Interviewer: Which surface of the target does this antibody cover?

Designer: It covers parts of two helices and their neighboring loops, with acidic side chains on one helix and a lysine on the other. The target is an AsnC/Lrp ligand binding domain-containing transcription regulator from an Actinomycetota bacterium.

Interviewer: Here is the target sequence: MKAYILINAGLGIVSDVLDDLRKIDEIKSANSTIGPYDIIALIESSDLSSLGNTIVQKIQKVPGVSKTLTCMIIE

And here is the starting antibody Fv: VH: QITLKESGPTLVKPTQTLTLTCTVSGFSLTEYAVHWIRQPPGKALEWLGVIYRRSGKQYNAAFMSRLTITKDNSKNQVVLTMNNMDPVDTATYYCARAALMSITFDYWGQGTLVTVSS VL: DIQMTQSPSSLSASVGDRVTITCKASQDVTGDVAWYQQKPGKAPKLLIYDASTRFTGVPDRFSGSGYGTDFTFTISSLQPEDIATYFCQQALRTPLTFGQGTKLEIK

The two are predicted to dock like this:
Amino acid sequence: MKAYILINAGLGIVSDVLDDLRKIDEIKSANSTIGPYDIIALIESSDLSSLGNTIVQKIQKVPGVSKTLTCMIIE
Amino acid sequence: QITLKESGPTLVKPTQTLTLTCTVSGFSLTEYAVHWIRQPPGKALEWLGVIYRRSGKQYNAAFMSRLTITKDNSKNQVVLTMNNMDPVDTATYYCARAALMSITFDYWGQGTLVTVSS
Amino acid sequence: DIQMTQSPSSLSASVGDRVTITCKASQDVTGDVAWYQQKPGKAPKLLIYDASTRFTGVPDRFSGSGYGTDFTFTISSLQPEDIATYFCQQALRTPLTFGQGTKLEIK
């Protein structure tokens, strides 16, 4: 299953956060964006439990990540 | 062997600018973030700010207007600059290395006491 | 900002005693708590990270537990060299914040 994770980071640290996010195996891509969120990541996990674990235990623990929003991909 | 060492003046007059240098050894500033943390005499540790691997910075909002952290990766140096020093800024100043993918501090410098008085 | 409140502020115990120190976070910090030992005039040393994981070289008598807002640090059998101030840190989000410390003394 796949999701987009919308990520806010602190001002001026987006490239450092991107570097750390890109080391997470479940993240298939991560890009900085212009808009209400600083980064959009595509994650892939085998099930909902593994997805939640990746978000809480990996993505949200990256230094500089302040907020995340999960958008489950339906199609 | 991983080490961090703070150097700079130990006495500063009010209104002056403090500049401290953290010299690191045994690891690369391109691989680890370095933080500045201070401890006023007899008080809790206060986090000042961080410089990340790609030179991104975050500062404690309480100090943000007068605080700058920079680094030189080739010299293994991280520099703290704090403007407009006041006697309440008297503290031991530490630099510390953050563990990878974490904001816990596995190695600390010995600290340097900075006294601010006229 | 996330406030970290330690209890007790000071503690006196005998060699061999079990010592327990608690730390409460003002907000949910998951398991992102570290514990440090600081001896007078010295820099802090990391003992525990991720609430319960001992840092390399830390003796087995030191342990930690907790999740969310309530955290416990334990010394199972106090040794003379354990005289120090101990404090917690939340490692979830900046500004990083520290407990006020627990001064541990030997009777």

How should I read the comparisons?

Designer: All structures and effects come from computed predictions, and none is measured. H: and L: mark the binder's heavy and light chains, numbered sequentially along each, and residues without a prefix belong to the target. Each trial is built on the best design so far, the incumbent, and compared with it.

Interviewer: What happens with H:Tyr52Arg and L:Asp32Glu together?

Designer: The pair is predicted to weaken binding greatly. In the starting design, H:Tyr52 in CDR-H2 rests against Ile13, Asp16 and Pro63, while L:Asp32 in CDR-L1 forms a salt bridge with Lys61. The variant has no reliable pose, and neither swap can be singled out.

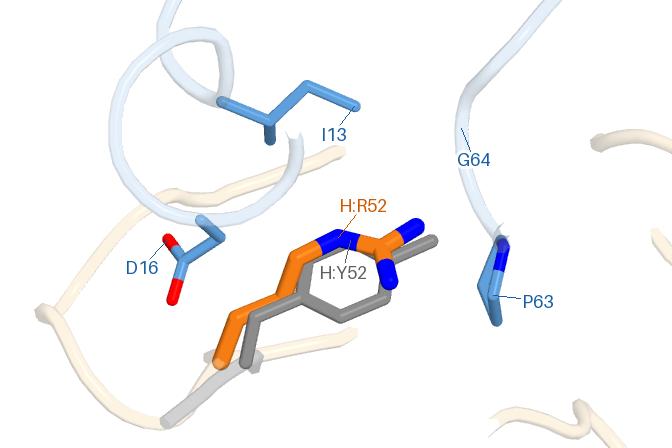
H:Tyr52Arg is shown near Ile13, Asp16 and Pro63, with the old side chain gray, the new one orange and target residues blue. In every panel, a dashed line is a polar contact in that particular model; the text follows the consensus of the predictions, so the two can differ.

Interviewer: And L:Asp32Tyr alone?

Designer: Predicted binding is far weaker, and the new contacts are uncertain. Tyrosine removes the charge that pairs with Lys61 and adds a bulky ring, either of which could be responsible.

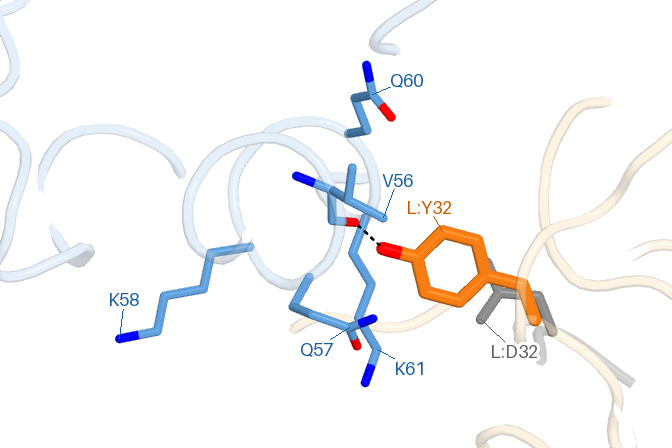
L:Asp32Tyr is shown with target residues including Gln57, Gln60 and Lys61.

Interviewer: What about its neighbor, with L:Gly31Ala?

Designer: Predicted binding is essentially unchanged, so the start remains the incumbent. Glycine has no consistent target contact here, and alanine's methyl group only grazes Lys61.

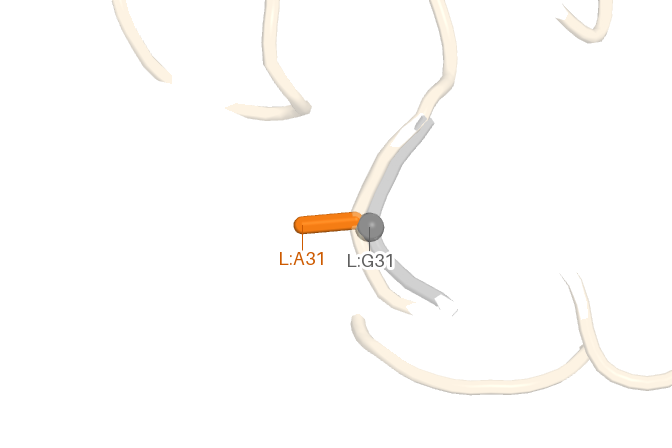
L:Gly31Ala is shown with no target residue close enough to draw.

Interviewer: How do H:Arg54Ser and H:Ser55Gly fare in CDR-H2?

Designer: Together they are predicted to weaken binding sharply. H:Arg54 lies along Ser15, Asp16 and Asp19, with a backbone hydrogen bond to Asp16 and a salt bridge to Asp19, while H:Ser55 only brushes Asp16. The variant cannot be placed with confidence. A shorter side chain or a floppier loop might be the cause, but this trial cannot separate them.

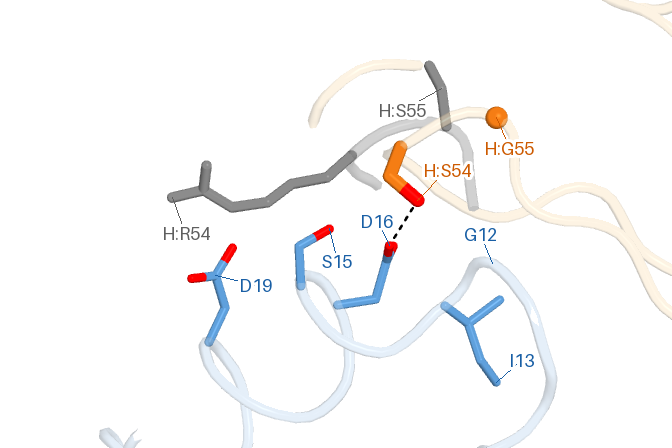
H:Arg54Ser and H:Ser55Gly appear near Ser15, Asp16 and Asp19.

Interviewer: What does H:Tyr52Gln do?

Designer: It is predicted to weaken binding severely, leaving no dependable pose. Polar glutamine is probably a poor substitute for the ring against the nonpolar side chain of Ile13.

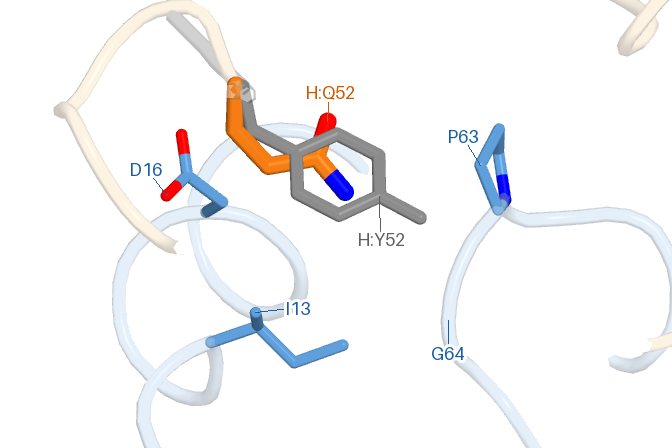
H:Tyr52Gln is laid onto the earlier design's pose beside Ile13, Asp16 and Pro63.

Interviewer: And H:Gly56Thr, in the same loop?

Designer: A large loss of binding is predicted. The glycine backbone hydrogen bonds to Asp16, and a branched side chain may obstruct that approach or alter the turn. With the variant's pose uncertain, that remains an inference.

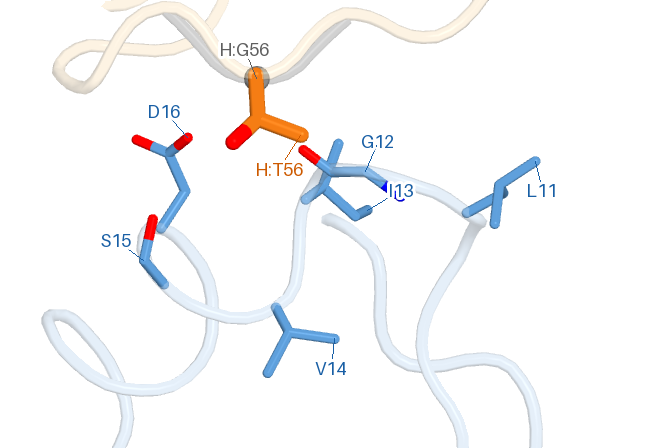
H:Gly56Thr is overlaid on the earlier design's pose near Gly12, Ile13 and Asp16.

Interviewer: What comes of L:Gly31Asn?

Designer: This swap is predicted to strengthen binding, and the variant becomes the incumbent. Asparagine hydrogen bonds to Lys61, suggesting that the position benefits from a polar group that glycine and alanine lack. Elsewhere, H:Met101 in CDR-H3 gains contact with Lys23.

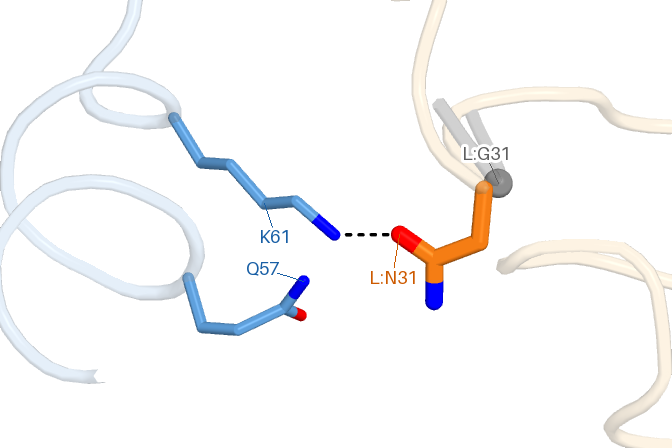
L:Gly31Asn is shown with Gln57 and Lys61.

Interviewer: How about L:Asp50Tyr in CDR-L2?

Designer: It is predicted to weaken binding, so aspartate stays. Neither residue contacts the target consistently, although H:Met101 loses its contact with Lys23. The local contacts do not explain the result, but removing a negative charge near Lys61 may contribute.

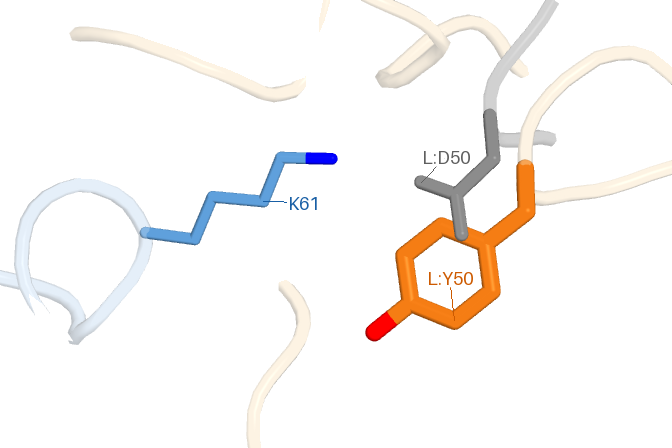
L:Asp50Tyr is shown with Lys61.

Interviewer: What does L:Arg93Lys do in CDR-L3?

Designer: Modelled binding stays about level, and the swap is not kept. Arginine hydrogen bonds to the backbone of Ser66, which lysine scarcely reaches. The contact between H:Met101 and Lys23 also disappears, so neither interaction seems decisive here.

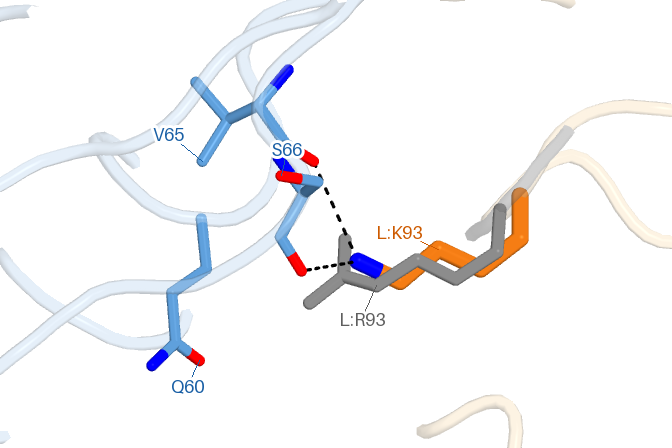
L:Arg93Lys appears beside Gln60, Val65 and Ser66.

Interviewer: And if L:Arg93Lys comes with L:Val29Ile?

Designer: No real change in binding is predicted, and the incumbent stands. Neither L:Val29 nor its replacement in CDR-L1 engages the target steadily, and the lysine makes no lasting contact in place of arginine's bond to Ser66.

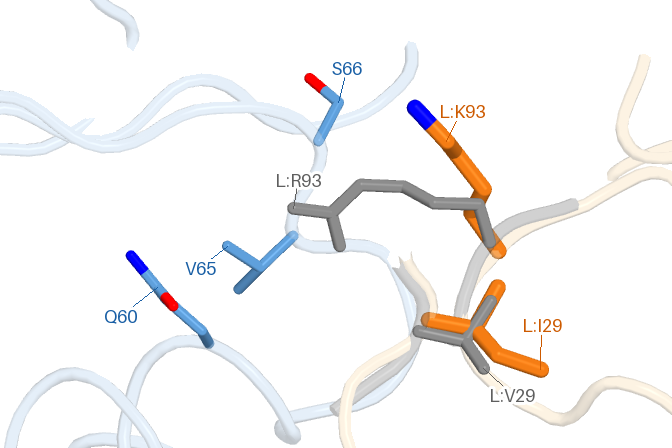
L:Arg93Lys and L:Val29Ile are shown with Gln60, Val65 and Ser66.

Interviewer: What about H:Ile103Asn in CDR-H3?

Designer: It is predicted to strengthen binding greatly and is carried forward. Both side chains sit against Pro63, and the contact changes appear in the light chain. L:Thr30 meets Val56, L:Asn31 gains a hydrogen bond to Gln57, and the salt bridge with Lys61 passes from L:Asp32 to L:Asp50. The smaller, polar residue may let the light chain settle differently against that helix.

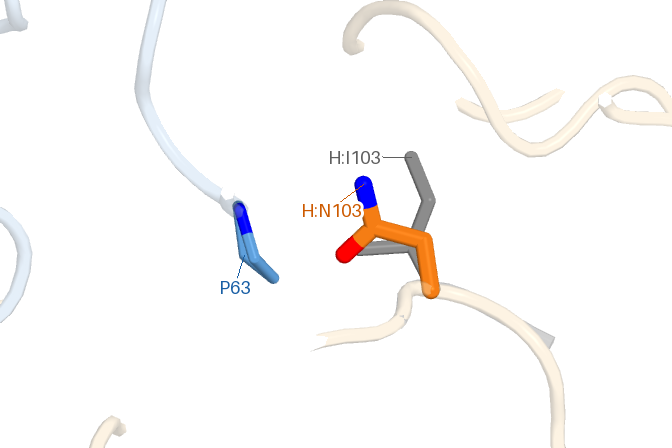
H:Ile103Asn is shown beside Pro63.

Interviewer: How do L:Thr30Ile and L:Leu92Tyr do together?

Designer: They are predicted to strengthen binding, and both join the incumbent. L:Ile30 keeps threonine's contact with Val56 and also leans on Lys61, plausibly along its hydrocarbon stem. In CDR-L3, L:Leu92 only skims Gln60 and Lys61, whereas tyrosine lies against Gln60 and hydrogen bonds to it. Either swap, or both, could account for the gain.

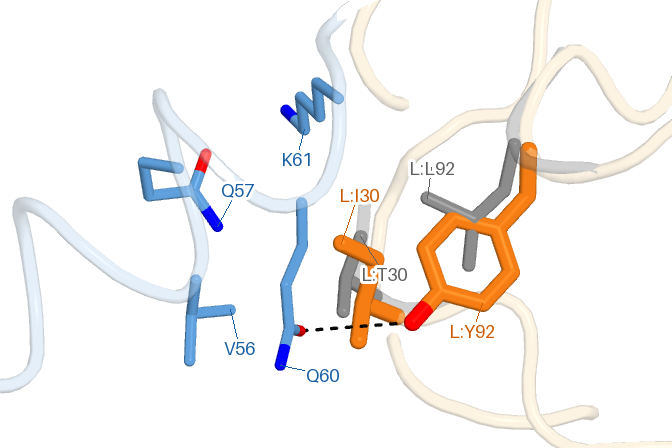
L:Thr30Ile and L:Leu92Tyr appear with Val56, Gln57, Gln60 and Lys61.

Interviewer: What happens with H:Gly56Leu?

Designer: Predicted binding weakens greatly. Leucine touches Gly12 and Ile13, but the backbone hydrogen bonds to Asp16 from this position and H:Arg54 are lost. H:Tyr52 also leaves Pro63, and H:Arg53 loses a salt bridge with Asp19. A new bond from H:Arg53 to the Asp16 backbone and contact between H:Met101 and Ile24 do not compensate. Taken with the threonine result, this suggests that added bulk displaces the loop.

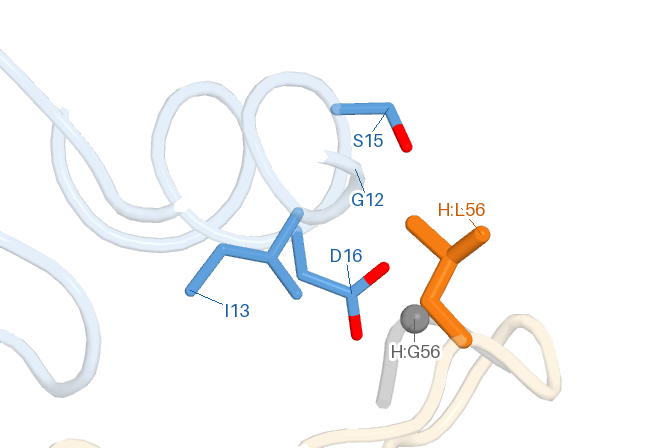
H:Gly56Leu is shown with Gly12, Ile13, Ser15 and Asp16.

Interviewer: And H:Asn103Val?

Designer: Much weaker binding is predicted, so asparagine stays. Valine still meets Pro63, and the contacts offer no explanation. Both valine and isoleucine are nonpolar and branch next to the backbone, so polarity or shape may be what favors asparagine.

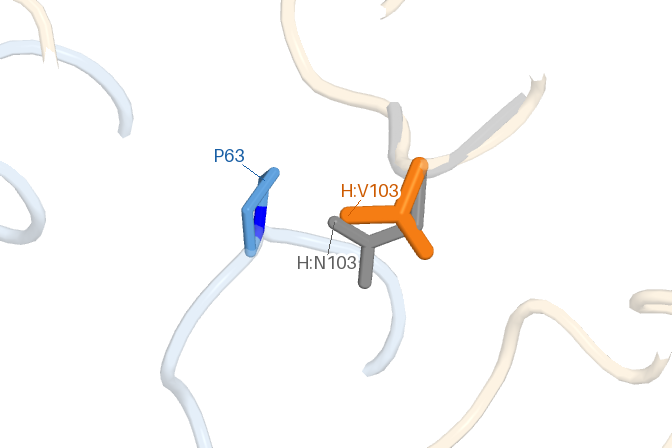
H:Asn103Val is shown beside Pro63.

Interviewer: What does H:Arg54Gln do?

Designer: It leaves predicted binding about the same, and arginine is retained. Glutamine gives up the Asp19 salt bridge, but keeps the packing and backbone hydrogen bond with Asp16 and adds a bond to the Ser15 backbone. The positive charge therefore seems dispensable here.

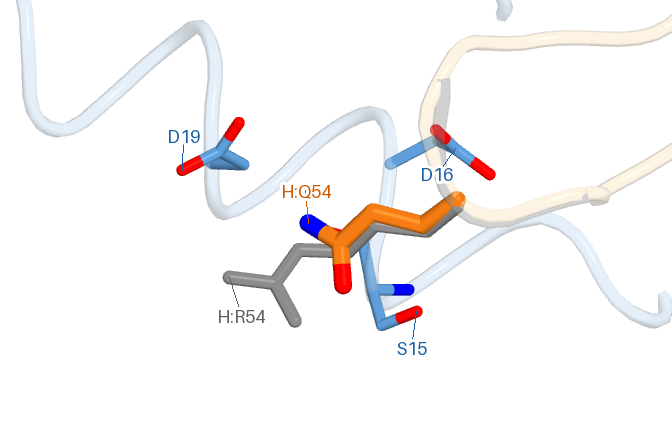
H:Arg54Gln appears with Ser15, Asp16 and Asp19.

Interviewer: How about H:Met101His with L:Arg93Thr?

Designer: The combination is predicted to weaken binding and is dropped. Histidine keeps methionine's contacts with Asp20 and Lys23 and adds a hydrogen bond to Asp20. In the incumbent, L:Arg93 bonds to the backbones of Gln60, Val65 and Ser66, whereas the shorter threonine holds no contact. H:Arg53 also loses its Asp19 salt bridge, and L:Tyr92 its packing against Gln60. Lost reach is a plausible cause, but neither swap is tested alone.

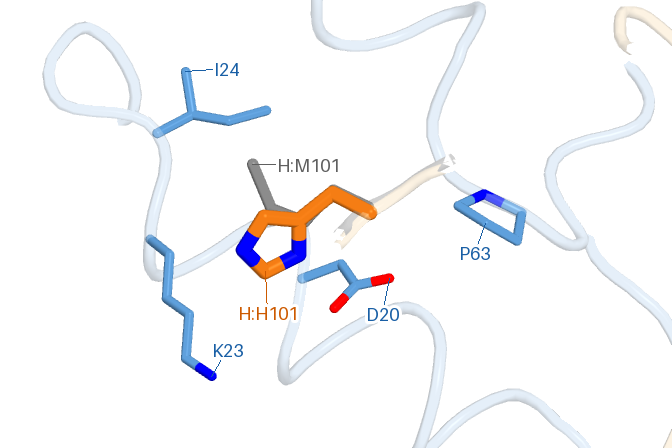
H:Met101His is shown with Asp20, Lys23, Ile24 and Pro63.

Interviewer: And H:Tyr52Leu?

Designer: Binding is predicted to hold roughly steady, so the incumbent stays. Leucine keeps the contacts with Ile13 and Asp16 while losing Pro63. Given the glutamine result, nonpolar bulk seems to matter more here than an aromatic ring.

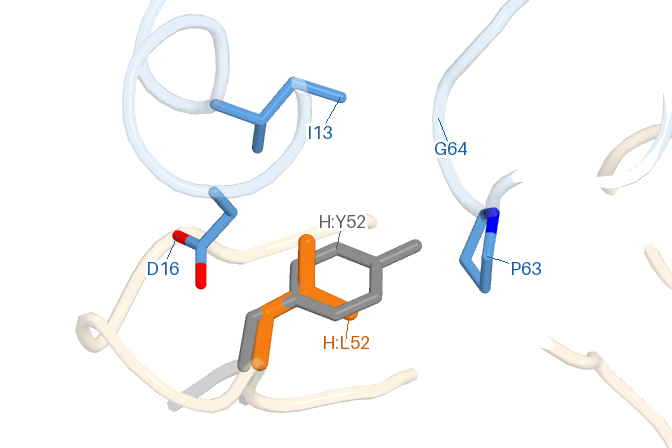
H:Tyr52Leu appears near Ile13, Asp16 and Pro63.

Interviewer: Which design ranks best overall?

Designer: The one carrying H:Ile103Asn, L:Thr30Ile, L:Gly31Asn and L:Leu92Tyr. It has a confidently modelled interface and is predicted to bind far more strongly than the start. Its sequence is: VH: QITLKESGPTLVKPTQTLTLTCTVSGFSLTEYAVHWIRQPPGKALEWLGVIYRRSGKQYNAAFMSRLTITKDNSKNQVVLTMNNMDPVDTATYYCARAALMSNTFDYWGQGTLVTVSS VL: DIQMTQSPSSLSASVGDRVTITCKASQDVINDVAWYQQKPGKAPKLLIYDASTRFTGVPDRFSGSGYGTDFTFTISSLQPEDIATYFCQQAYRTPLTFGQGTKLEIK

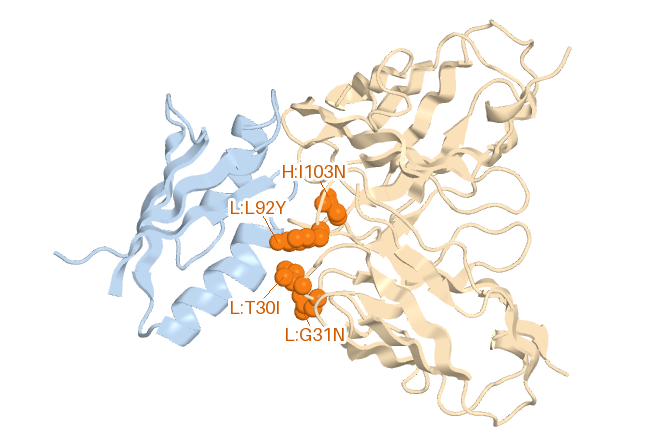
The final complex shows the target in pale blue and the binder in pale orange, with side chains that differ from the start as orange spheres.

Interviewer: So what does this target want from a binder?

Designer: At the acidic helix, the predictions favor a closely fitting CDR-H2, with H:Gly56 and the H:Arg54 backbone bonding to Asp16. Glutamine can stand in for that arginine, and leucine for H:Tyr52 against Ile13. H:Arg53 pairs with Asp19 and Asp20, and H:Met101 covers Asp20 and Lys23, though no trial isolates their contributions. Beside Pro63, H:Asn103 is strongly preferred to isoleucine or valine.

At the other helix, they favor polar and acidic partners for Lys61, namely L:Asn31, L:Asp32 and L:Asp50, along with the combination of L:Ile30 against Val56 and L:Tyr92 against Gln60. The long side chain of L:Arg93 reaches the backbone around Ser66.

The predictions argue against adding bulk at H:Gly56, replacing H:Tyr52 with a polar residue such as glutamine, or exchanging L:Asp32 or L:Asp50 for tyrosine. They also disfavor shortening H:Arg54 and H:Ser55 together, and pairing H:Met101His with L:Arg93Thr.